# Reading the interface of a shikimate kinase minibinder

The surface our binder covers includes a glycine-rich loop, neighboring helices and a long loop, where oily side chains mingle with charged ones. It belongs to shikimate kinase from Aeromicrobium, an enzyme that phosphorylates shikimate using ATP. The binder, 65 residues long, meets it with two helices. Every structure and every verdict on binding here comes from prediction, and none from measurement.

Target sequence: MAPIVIVGPPGAGKSTTAQLVADRMGLAVRDTDADVEAEQGVSVQDIFIESGEARFRELEHEAVVRALAEHDGIVSLGGGAPVHEGTRELLREHRVVFLDVGLAQAAARVGMNSGRPLLLGNVRGQLKRLMDDRRPIYLEVATTVIDTDALSPDEVADAVIAFVEEDAR

Starting binder: QEEEDELDKQIASLKAVIVKLQIYLEEARKNGEDPAKIKEAEEMLRELLLILMQLKKKREKLRAQ

A model of the two together, with the target as the first chain:
């Protein structure tokens, strides 16, 4: 059975959605960030800080290759995984759900906007530019796009399941 | 000089946000908060670190001129 791949920026709810869909469909979740951490014995943050983005992107791509070859359930990708050209090539051959989210909602979901906003001024602008630069990449690889801004986690999971059931026909 | 001063302000502001998010994450892990929410915040931290590295690289190029 071909895996269901979930992509999107941080704050899109990828992990929550992946687990809800997996539970409802009797599938398992494979998280490529967790795979990198298990193999390296250190956190993704530590790899990023100590070895740099380029090294992390190599490890990330290798984890995506393994997950797509080995897993039949849901594969959840880290937000930057589709930046790697080789990963994009693989994703074009797979069922890819892009969980779309705006910056304000993303910040709220990660606890950065819980009554005292952490993203102000130039930092907000810099992050928005990064997300805007990433969005065409997600759209390139996506089989379907779900706008999560106005949806609950349960509603997002319902939309993913509906896509999977329609695609299986 | 004006461009470099603005870039210095951007870097300082971003570092402050990164520190606040790192503190939030430490507290969230200690308090046993939702692992999915912690993971989303860790991914956000990674994006902020990427932006910081890009800004520092830009500053280094300006100083080399």
């Amino acid at each position: 059975m071909a895996p269901i791949v979930i992509v999107g920026p941080p704050g899109a709810g990828k992990s929550t959605t992946a687990q809800l869909v997996a539970d409802r469909m009797g599938l398992a979740v494979r998280d490529t960030d967790a795979d990198v951490e298990a193999e390296q014995g250190v956190s993704v943050q530590d790899i990023f800080i100590e070895s740099g983005e380029a090294r992390f992107r190599e490890l990330e791509h290798e984890a995506v290759v393994r997950a797509l070859a080995e897993h039949d359930g849901i594969v959840s990708l880290g937000g930057g995984a589709p930046v790697h050209e080789g990963t994009r090539e693989l994703l074009r051959e797979h069922r890819v759900v892009f969980l779309d989210v705006g910056l304000a909602q993303a910040a709220a979901r990660v606890g950065m906007n819980s009554g005292r906003p952490l993203l102000l001024g130039n930092v907000r602008g810099q992050l928005k530019r990064l997300m805007d630069d990433r969005r065409p990449i997600y759209l390139e690889v996506a089989t379907t796009v779900i706008d999560t801004d106005a949806l609950s986690p349960d509603e997002v999971a319902d939309a993913v399941i509906a896509f999977v059931e329609e695609d299986a026909r | 000089q004006e461009e470099e001063d603005e870039l210095d302000k951007q870097i300082a502001s971003l570092k402050a946000v990164i520190v606040k998010l790192q503190i939030y994450l430490e507290e969230a892990r200690k308090n046993g908060e939702d692992p999915a929410k912690i993971k989303e915040a860790e991914e956000m931290l990674r994006e902020l670190l990427l932006i910081l590295m890009q800004l520092k690289k830009k500053r280094e190029k300006l100083r080399a001129q």

Each round edits the working design, the best binder so far, and is judged against it. Edits always name binder residues.

## The oily patches and their charged borders

Is the variant with Gln22Glu and Leu48Phe going to bind the target worse? No, it is predicted to bind about equally. On the second helix, Phe48 extends leucine's contact with target Leu127 to Met112, Leu119 and Val123. But binder Leu21 and Met44 lose target Met112, so the ring may just be trading one contact for another. Position 22, on the first helix, goes from grazing target Gln45 to touching nothing consistently.

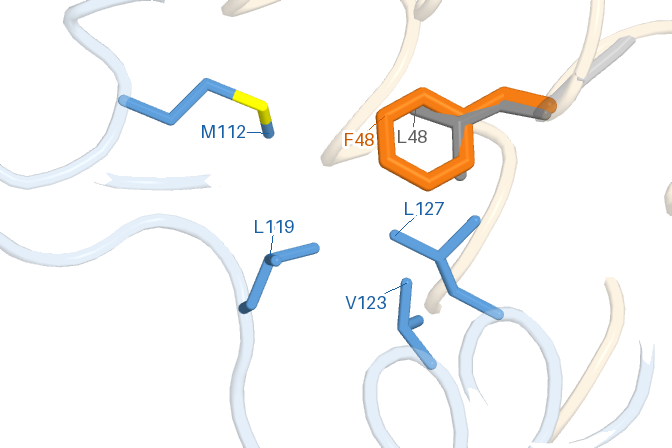
Leu48Phe beside target Met112, Leu119, Val123 and Leu127, with the old side chain gray, the new one orange and target residues blue. Dashes in these pictures mark polar contacts in a single prediction; a bond that most other predictions lack is treated as absent in the text.

If we swap in Tyr24His, Arg46Ile and Ile51Val, does the binder hold on any differently? Not really; the predicted hold is much the same. Ile46 gives up arginine's salt bridge to target Asp33 and lies against Val44, Gln45 and Phe48, suggesting that an oily side chain can serve here. His24 hydrogen-bonds to the backbone of target Val110, which tyrosine only brushed, while the shorter Val51 loses target Leu127.

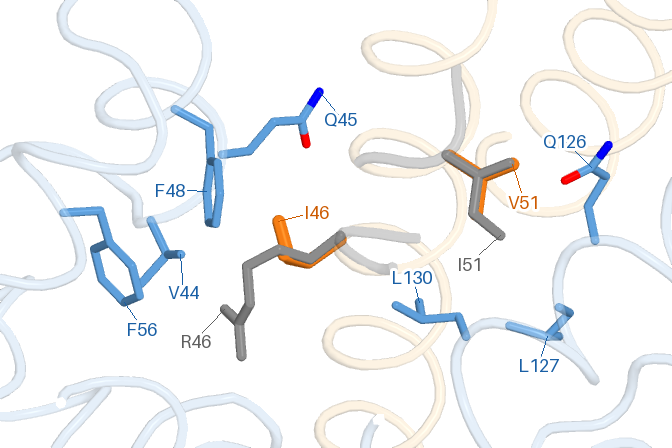
Arg46Ile and Ile51Val among target Val44, Gln45, Phe48, Phe56, Gln126, Leu127 and Leu130.

Would Val17Pro, Lys39Phe, Arg46Glu and Leu50Ile disrupt binding? Yes, predicted binding suffers, and there are several suspects. Phe39 cannot keep lysine's salt bridges to target Asp31 and Asp33, and Glu46 puts a negative charge beside that same Asp33. Pro17 shifts from target Val123 to Leu118, and proline tends to strain a helix. Ile50 keeps leucine's partners, target Phe48 and Glu53.

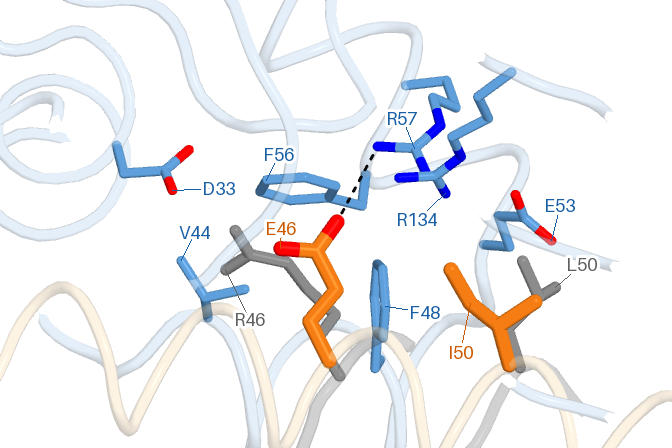
Arg46Glu and Leu50Ile near target Asp33, Val44, Phe48, Glu53 and Phe56.

In which direction do Ala36Gln, Glu43Met and Glu47Met push binding? Nowhere; the prediction stays put. The methionines surrender salt bridges to target Lys14 and Arg134. In return, position 43 no longer sets a like charge near target Asp33, and Met47 adds contact with target Leu127, so the changes may cancel. Gln36 keeps target Ser15 but loses Thr16.

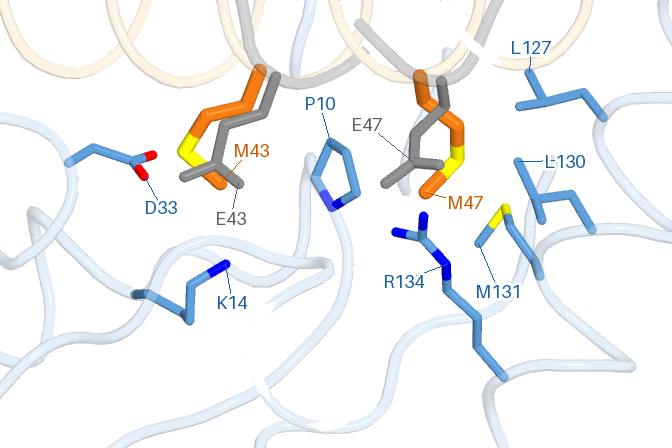
Glu43Met and Glu47Met with target Pro10, Lys14, Asp33, Leu127, Leu130 and Arg134.

Will Val17Ser with Leu48Glu make binding worse? No, the two designs come out about level in the prediction. Valine rested on target Val123 and leucine on Leu127, and their polar replacements hardly reach that patch. Evidently neither contact is essential. With every round so far a tie or a loss, the starting binder remains the working design.

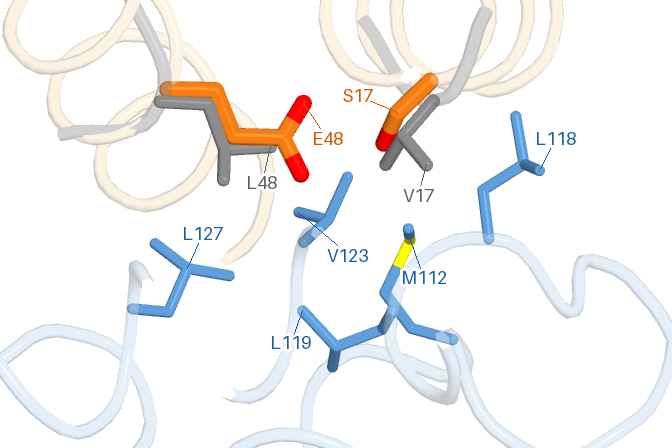
Val17Ser and Leu48Glu facing target Met112, Leu118, Leu119, Val123 and Leu127.

## The glycine-rich loop

With Ser13Arg and Glu40Arg, does the hold change? Yes, the binder is predicted to lose some grip. Glu40 accepted hydrogen bonds from the backbone of target Gly11, Gly13 and Lys14. Loops of this kind normally cradle a phosphate with their backbone NH groups, so an acid suits them. Arg40 abandons the loop for the backbone of target Arg109, a likely cause, although Arg13 also forfeits serine's hydrogen bond to target Asn122.

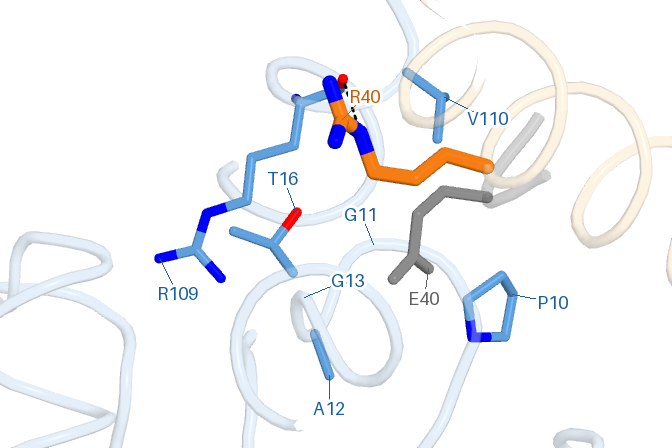
Glu40Arg near target Gly11, Gly13, Thr16, Arg109 and Val110.

Would Glu40Phe, Glu43Gln and Leu49Phe disturb binding? Yes, the predicted loss is large. Phe40 cannot accept the loop's hydrogen bonds and settles against target Arg109, while Gln43 loses the salt bridge to target Lys14. Phe49 spreads from target Gln45 onto Phe48 and Ile49 without rescuing the design. Since position 43 tolerated methionine, suspicion falls mainly on losing the acid at 40.

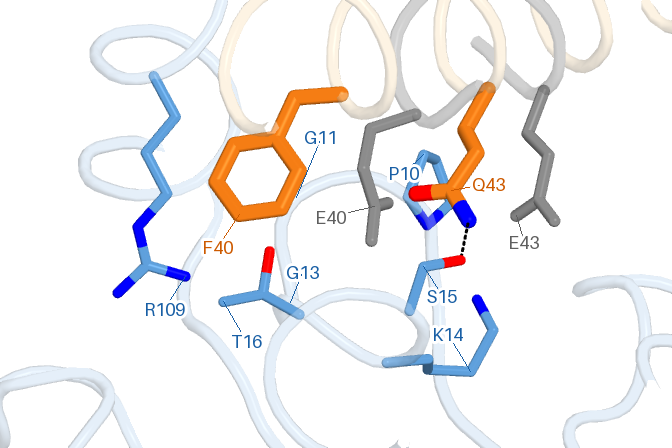
Glu40Phe and Glu43Gln beside target Pro10, Gly11, Gly13, Lys14, Ser15 and Arg109.

## Both helices, from target Phe48 to Asn122

Which way do Ser13Asp and Leu50Val move binding? Upward, by prediction, and this variant becomes the working design. Asp13 keeps serine's hydrogen bond to target Asn122 and also rests against that residue. Val50 touches target Phe48 and Glu53 just as leucine did. Such small differences do not clearly explain the gain.

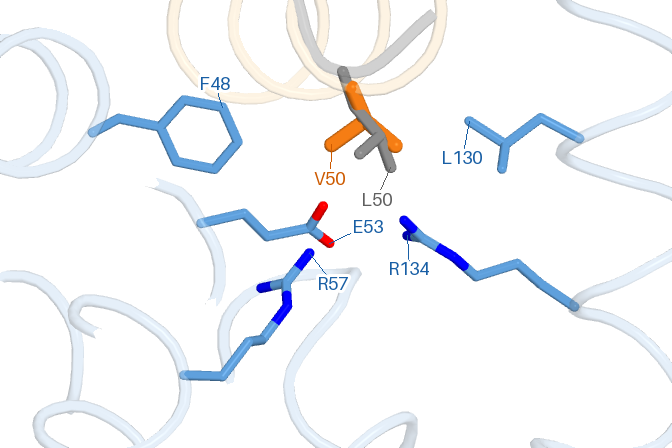
Leu50Val near target Phe48, Glu53, Arg57, Leu130 and Arg134.

Is a variant with Tyr24Glu and Leu48Met going to bind worse? No, about equally in the model, so it is not carried forward. Glu24 leans on target Met112, where tyrosine skimmed Val110 and Gly111, and Met48 firms up a faint contact with target Leu127. Binder Glu43 also gains a hydrogen bond to the backbone of target Gly79. Added contacts need not add up to a better design.

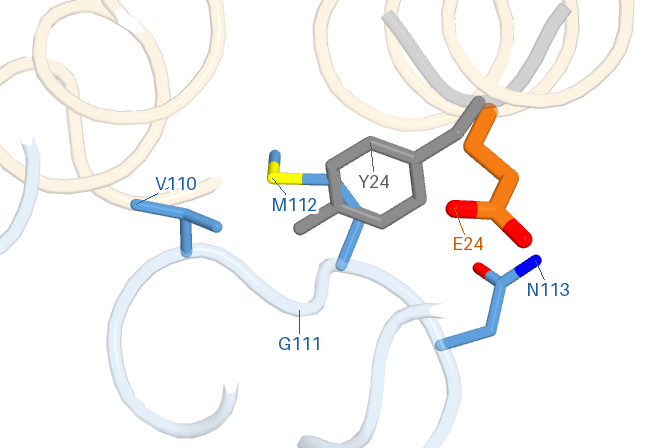
Tyr24Glu beside target Val110, Gly111, Met112 and Asn113.

If we bring in Leu21Gln, Glu40Asp, Arg46Leu and Met53Leu, does the binder hold on differently? Yes, it is predicted to hold better, and all four enter the working design. Asp40 keeps the negative charge on a shorter arm. Its hydrogen bonds move along the loop to the backbone of target Lys14, Ser15 and Thr16, and to the hydroxyls of the last two.

Gln21 retains leucine's contact with target Met112 and adds a hydrogen bond to the Val110 backbone. Leu46 stays on target Val44 and Phe48, and Leu53 stays on Phe48. The gain comes although binder positions 39 and 46 both lose their salt bridges to target Asp33. A better fit in the loop is an attractive explanation, but no edit is tested alone.

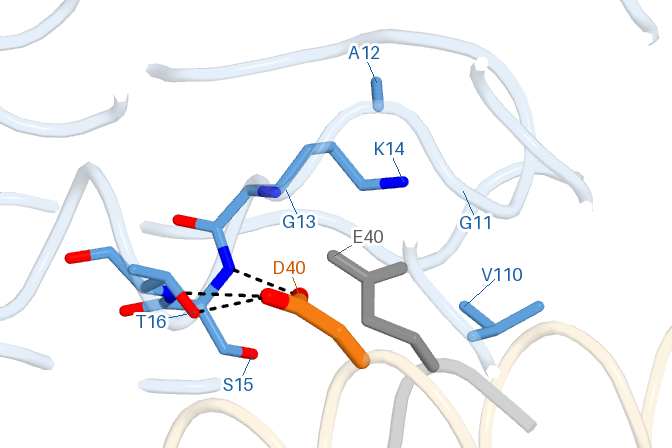
Glu40Asp among target Gly11, Gly13, Lys14, Ser15 and Thr16.

Would Ala41Phe and Leu48Val disrupt binding? Yes, the model has it weakening. Phe41 touches target Val110 as alanine did, but binder Gln21 loses its hydrogen bond there and Tyr24 loses target Val110 and Gly111. Perhaps the bulky ring crowds them out. Val48 also falls short of target Met112, which leucine reached.

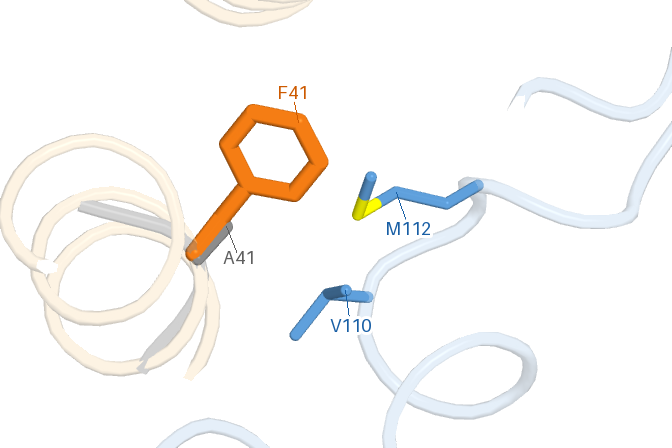
Ala41Phe next to target Val110 and Met112.

Where do Asp13Met, Gln21Tyr and Leu55Lys push binding? Downward, according to the prediction. Met13 lets go of target Asn122. Tyr21 keeps the backbone bond to target Val110 but trades Met112 for Leu118 and Leu119, and nearby binder contacts rearrange. Lys55 sits more firmly on target Gln126 than leucine did, yet brings a positive charge near Arg129. Any of these could contribute.

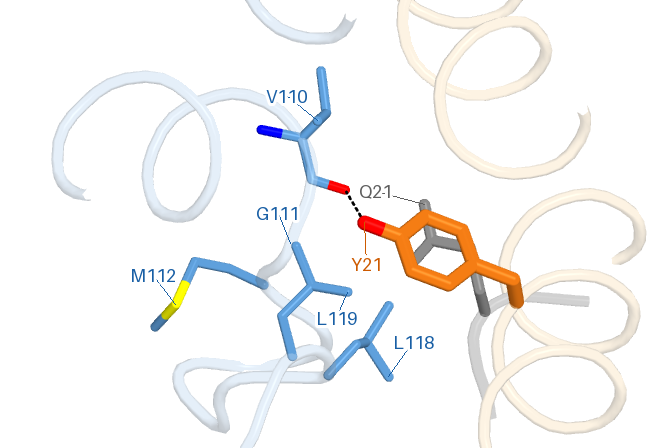
Gln21Tyr with target Val110, Gly111, Met112, Leu118 and Leu119.

## The second helix and its flanks

Is the variant with Gln10Leu, Lys39Arg and Gln54Arg going to bind worse? No, it is predicted to bind better, and it takes over as the working design. Leu10 extends glutamine's contact with target Asn122 to Val123 and Gln126, although binder Asp13 loses Asn122. Arg39 keeps target Ser15, reaches Asp31 and Ala34, and pairs with Glu37. Arg54 turns a glancing contact with target Glu53 into a salt bridge, despite the like charges of target Arg57 and Arg134 nearby. Oily contact and charge pairing may both help.

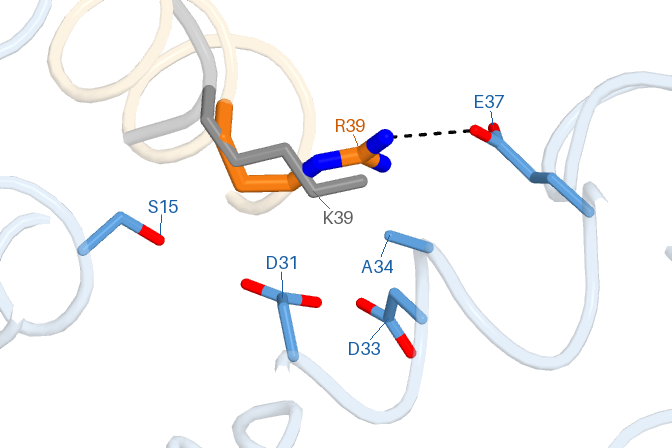
Lys39Arg near target Ser15, Asp31, Asp33, Ala34 and Glu37.

Swap in Gln21Val, Lys37Phe and Met44Tyr: is the hold any different? Yes, the predicted hold loosens. Val21 has no polar group to keep glutamine's bond to the target Val110 backbone. Phe37 moves onto Val110, whereas lysine grazed target Thr16, and binder Tyr24 loses Val110. Tyr44 keeps most of methionine's partners, including target Pro10, Met112 and Leu127, but a rigid ring may fit among them less comfortably.

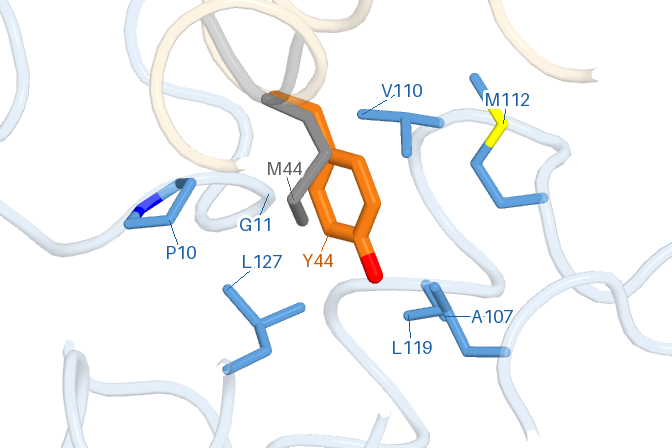
Met44Tyr among target Pro10, Ala107, Val110, Met112, Leu119 and Leu127.

Would Glu42Met, Leu49Ile and Leu53Tyr upset binding? No, predicted binding looks undisturbed. Met42 removes a like charge near target Glu37 and keeps the backbone hydrogen bond to Gln45. Ile49 reaches beyond target Gln45 to Phe48 and Ile49, and Tyr53 adds target Glu53 to its contact with Phe48. These apparent gains earn nothing, so the working design stands.

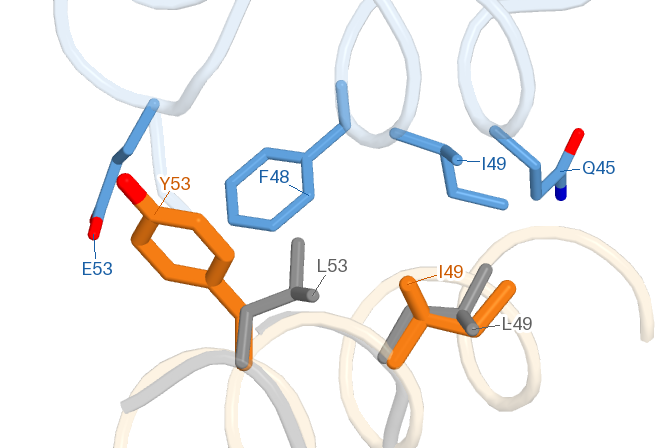
Leu49Ile and Leu53Tyr against target Gln45, Phe48, Ile49 and Glu53.

In which direction do Glu47Ala and Leu48Phe push binding? Neither, as far as the prediction can tell. Ala47 stays on target Pro10 but drops the salt bridge to Arg134 and a hydrogen bond to the Gly80 backbone. Phe48 adds target Leu119 and Leu127, while binder Met44 again loses target Met112. For a second time, the acid at 47 looks replaceable.

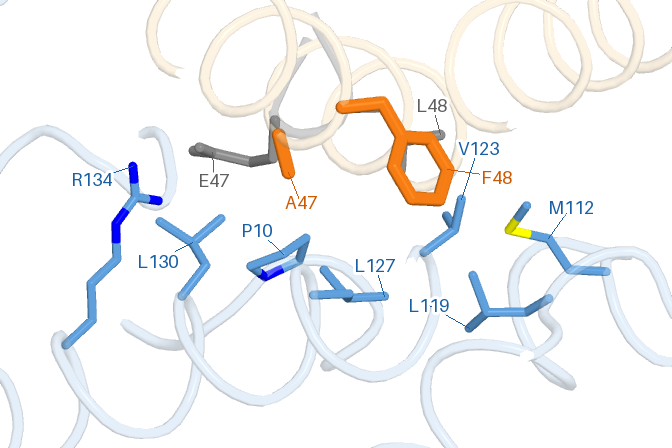
Glu47Ala and Leu48Phe near target Pro10, Met112, Leu119, Leu127 and Arg134.

Will a variant carrying Asp13Tyr, Tyr24Trp, Arg39Phe and Leu55Asn bind worse? Yes, far worse in the prediction. Phe39 keeps only target Ser15, losing Asp31, Ala34 and the salt bridge to Glu37. Trp24 retains little of tyrosine's contact with target Val110, and binder Leu10 loses target Val123 and Gln126. New hydrogen bonds, from Tyr13 to the target Leu118 backbone and from Asn55 to target Gln126, do not compensate. Phenylalanine at 39 again accompanies a loss, probably because it cannot pair with the target's acids.

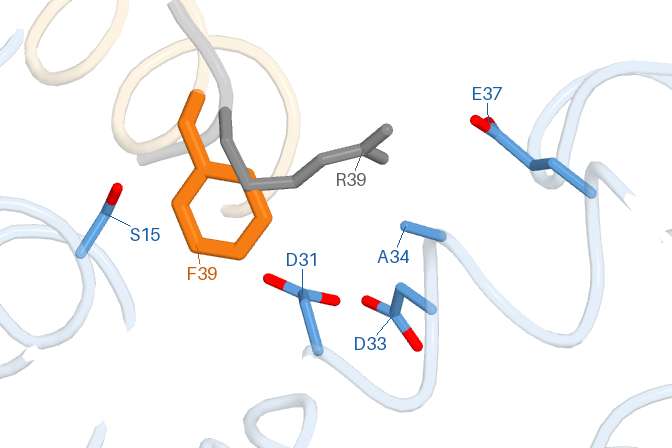
Arg39Phe facing target Ser15, Asp31, Asp33, Ala34 and Glu37.

With Gln21His, Ala41Leu and Val50Ile, does the binder hold on differently? Not really; the modelled hold is as before. His21 lies against target Val110 and Met112 without glutamine's hydrogen bond, so that bond seems optional. Leu41 stays on target Val110, and Ile50 on target Phe48. Binder Tyr24 loses Val110 here too, so that loss alone is unlikely to explain the earlier declines.

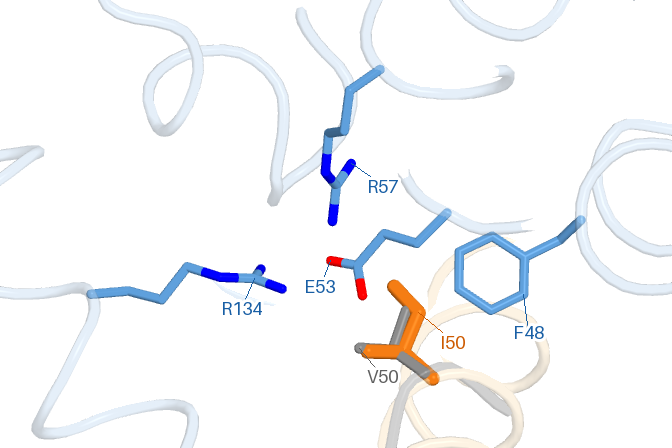
Val50Ile near target Phe48, Glu53, Arg57 and Arg134.

## What this surface asks of a binder

The best design overall is the working design that emerges from the Gln10Leu, Lys39Arg and Gln54Arg round. It also carries Ser13Asp, Leu21Gln, Glu40Asp, Arg46Leu, Leu50Val and Met53Leu. It is predicted to bind far better than the starting binder, with a confidently modelled interface.

Final binder: QEEEDELDKLIADLKAVIVKQQIYLEEARKNGEDPAKIRDAEEMLLELLVILLRLKKKREKLRAQ

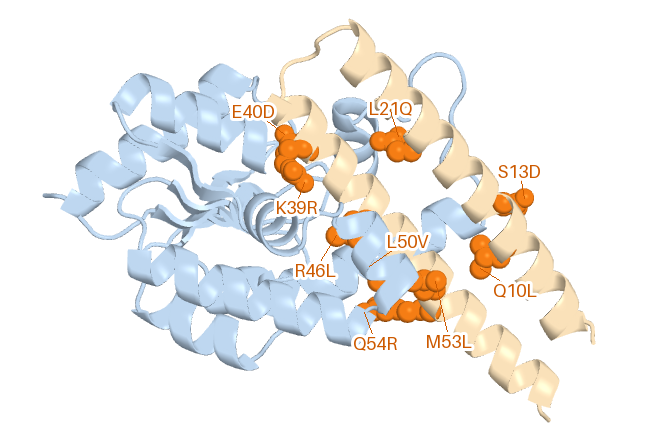
The final complex, with the target pale blue, the binder pale orange and side chains that differ from the start as orange spheres.

Most edits come in groups, so single-position lessons are inferences. The predictions most clearly favor an acid at binder position 40, aspartate in the best design, to accept hydrogen bonds from the glycine-rich loop. Beside it they favor a positive side chain at 39, facing the target's acids. Arg54 supplies another charge pair, with target Glu53.

Around these, the predictions favor moderately sized oily side chains: Met44 among target Pro10, Val110, Met112 and Leu127; Leu46, Val50 and Leu53 on target Phe48; and Leu10 by target Val123. Gln21 offers a useful but apparently dispensable hydrogen bond. The binder's acids at 43 and 47 can be replaced, and position 48 accepts varied chemistry.

The predictions argue against arginine or phenylalanine at 40 and phenylalanine at 39. More tentatively, they discourage an acid at 46, proline at 17, and large rings at 21, 41 or 44, where the binder meets target Val110 and Met112.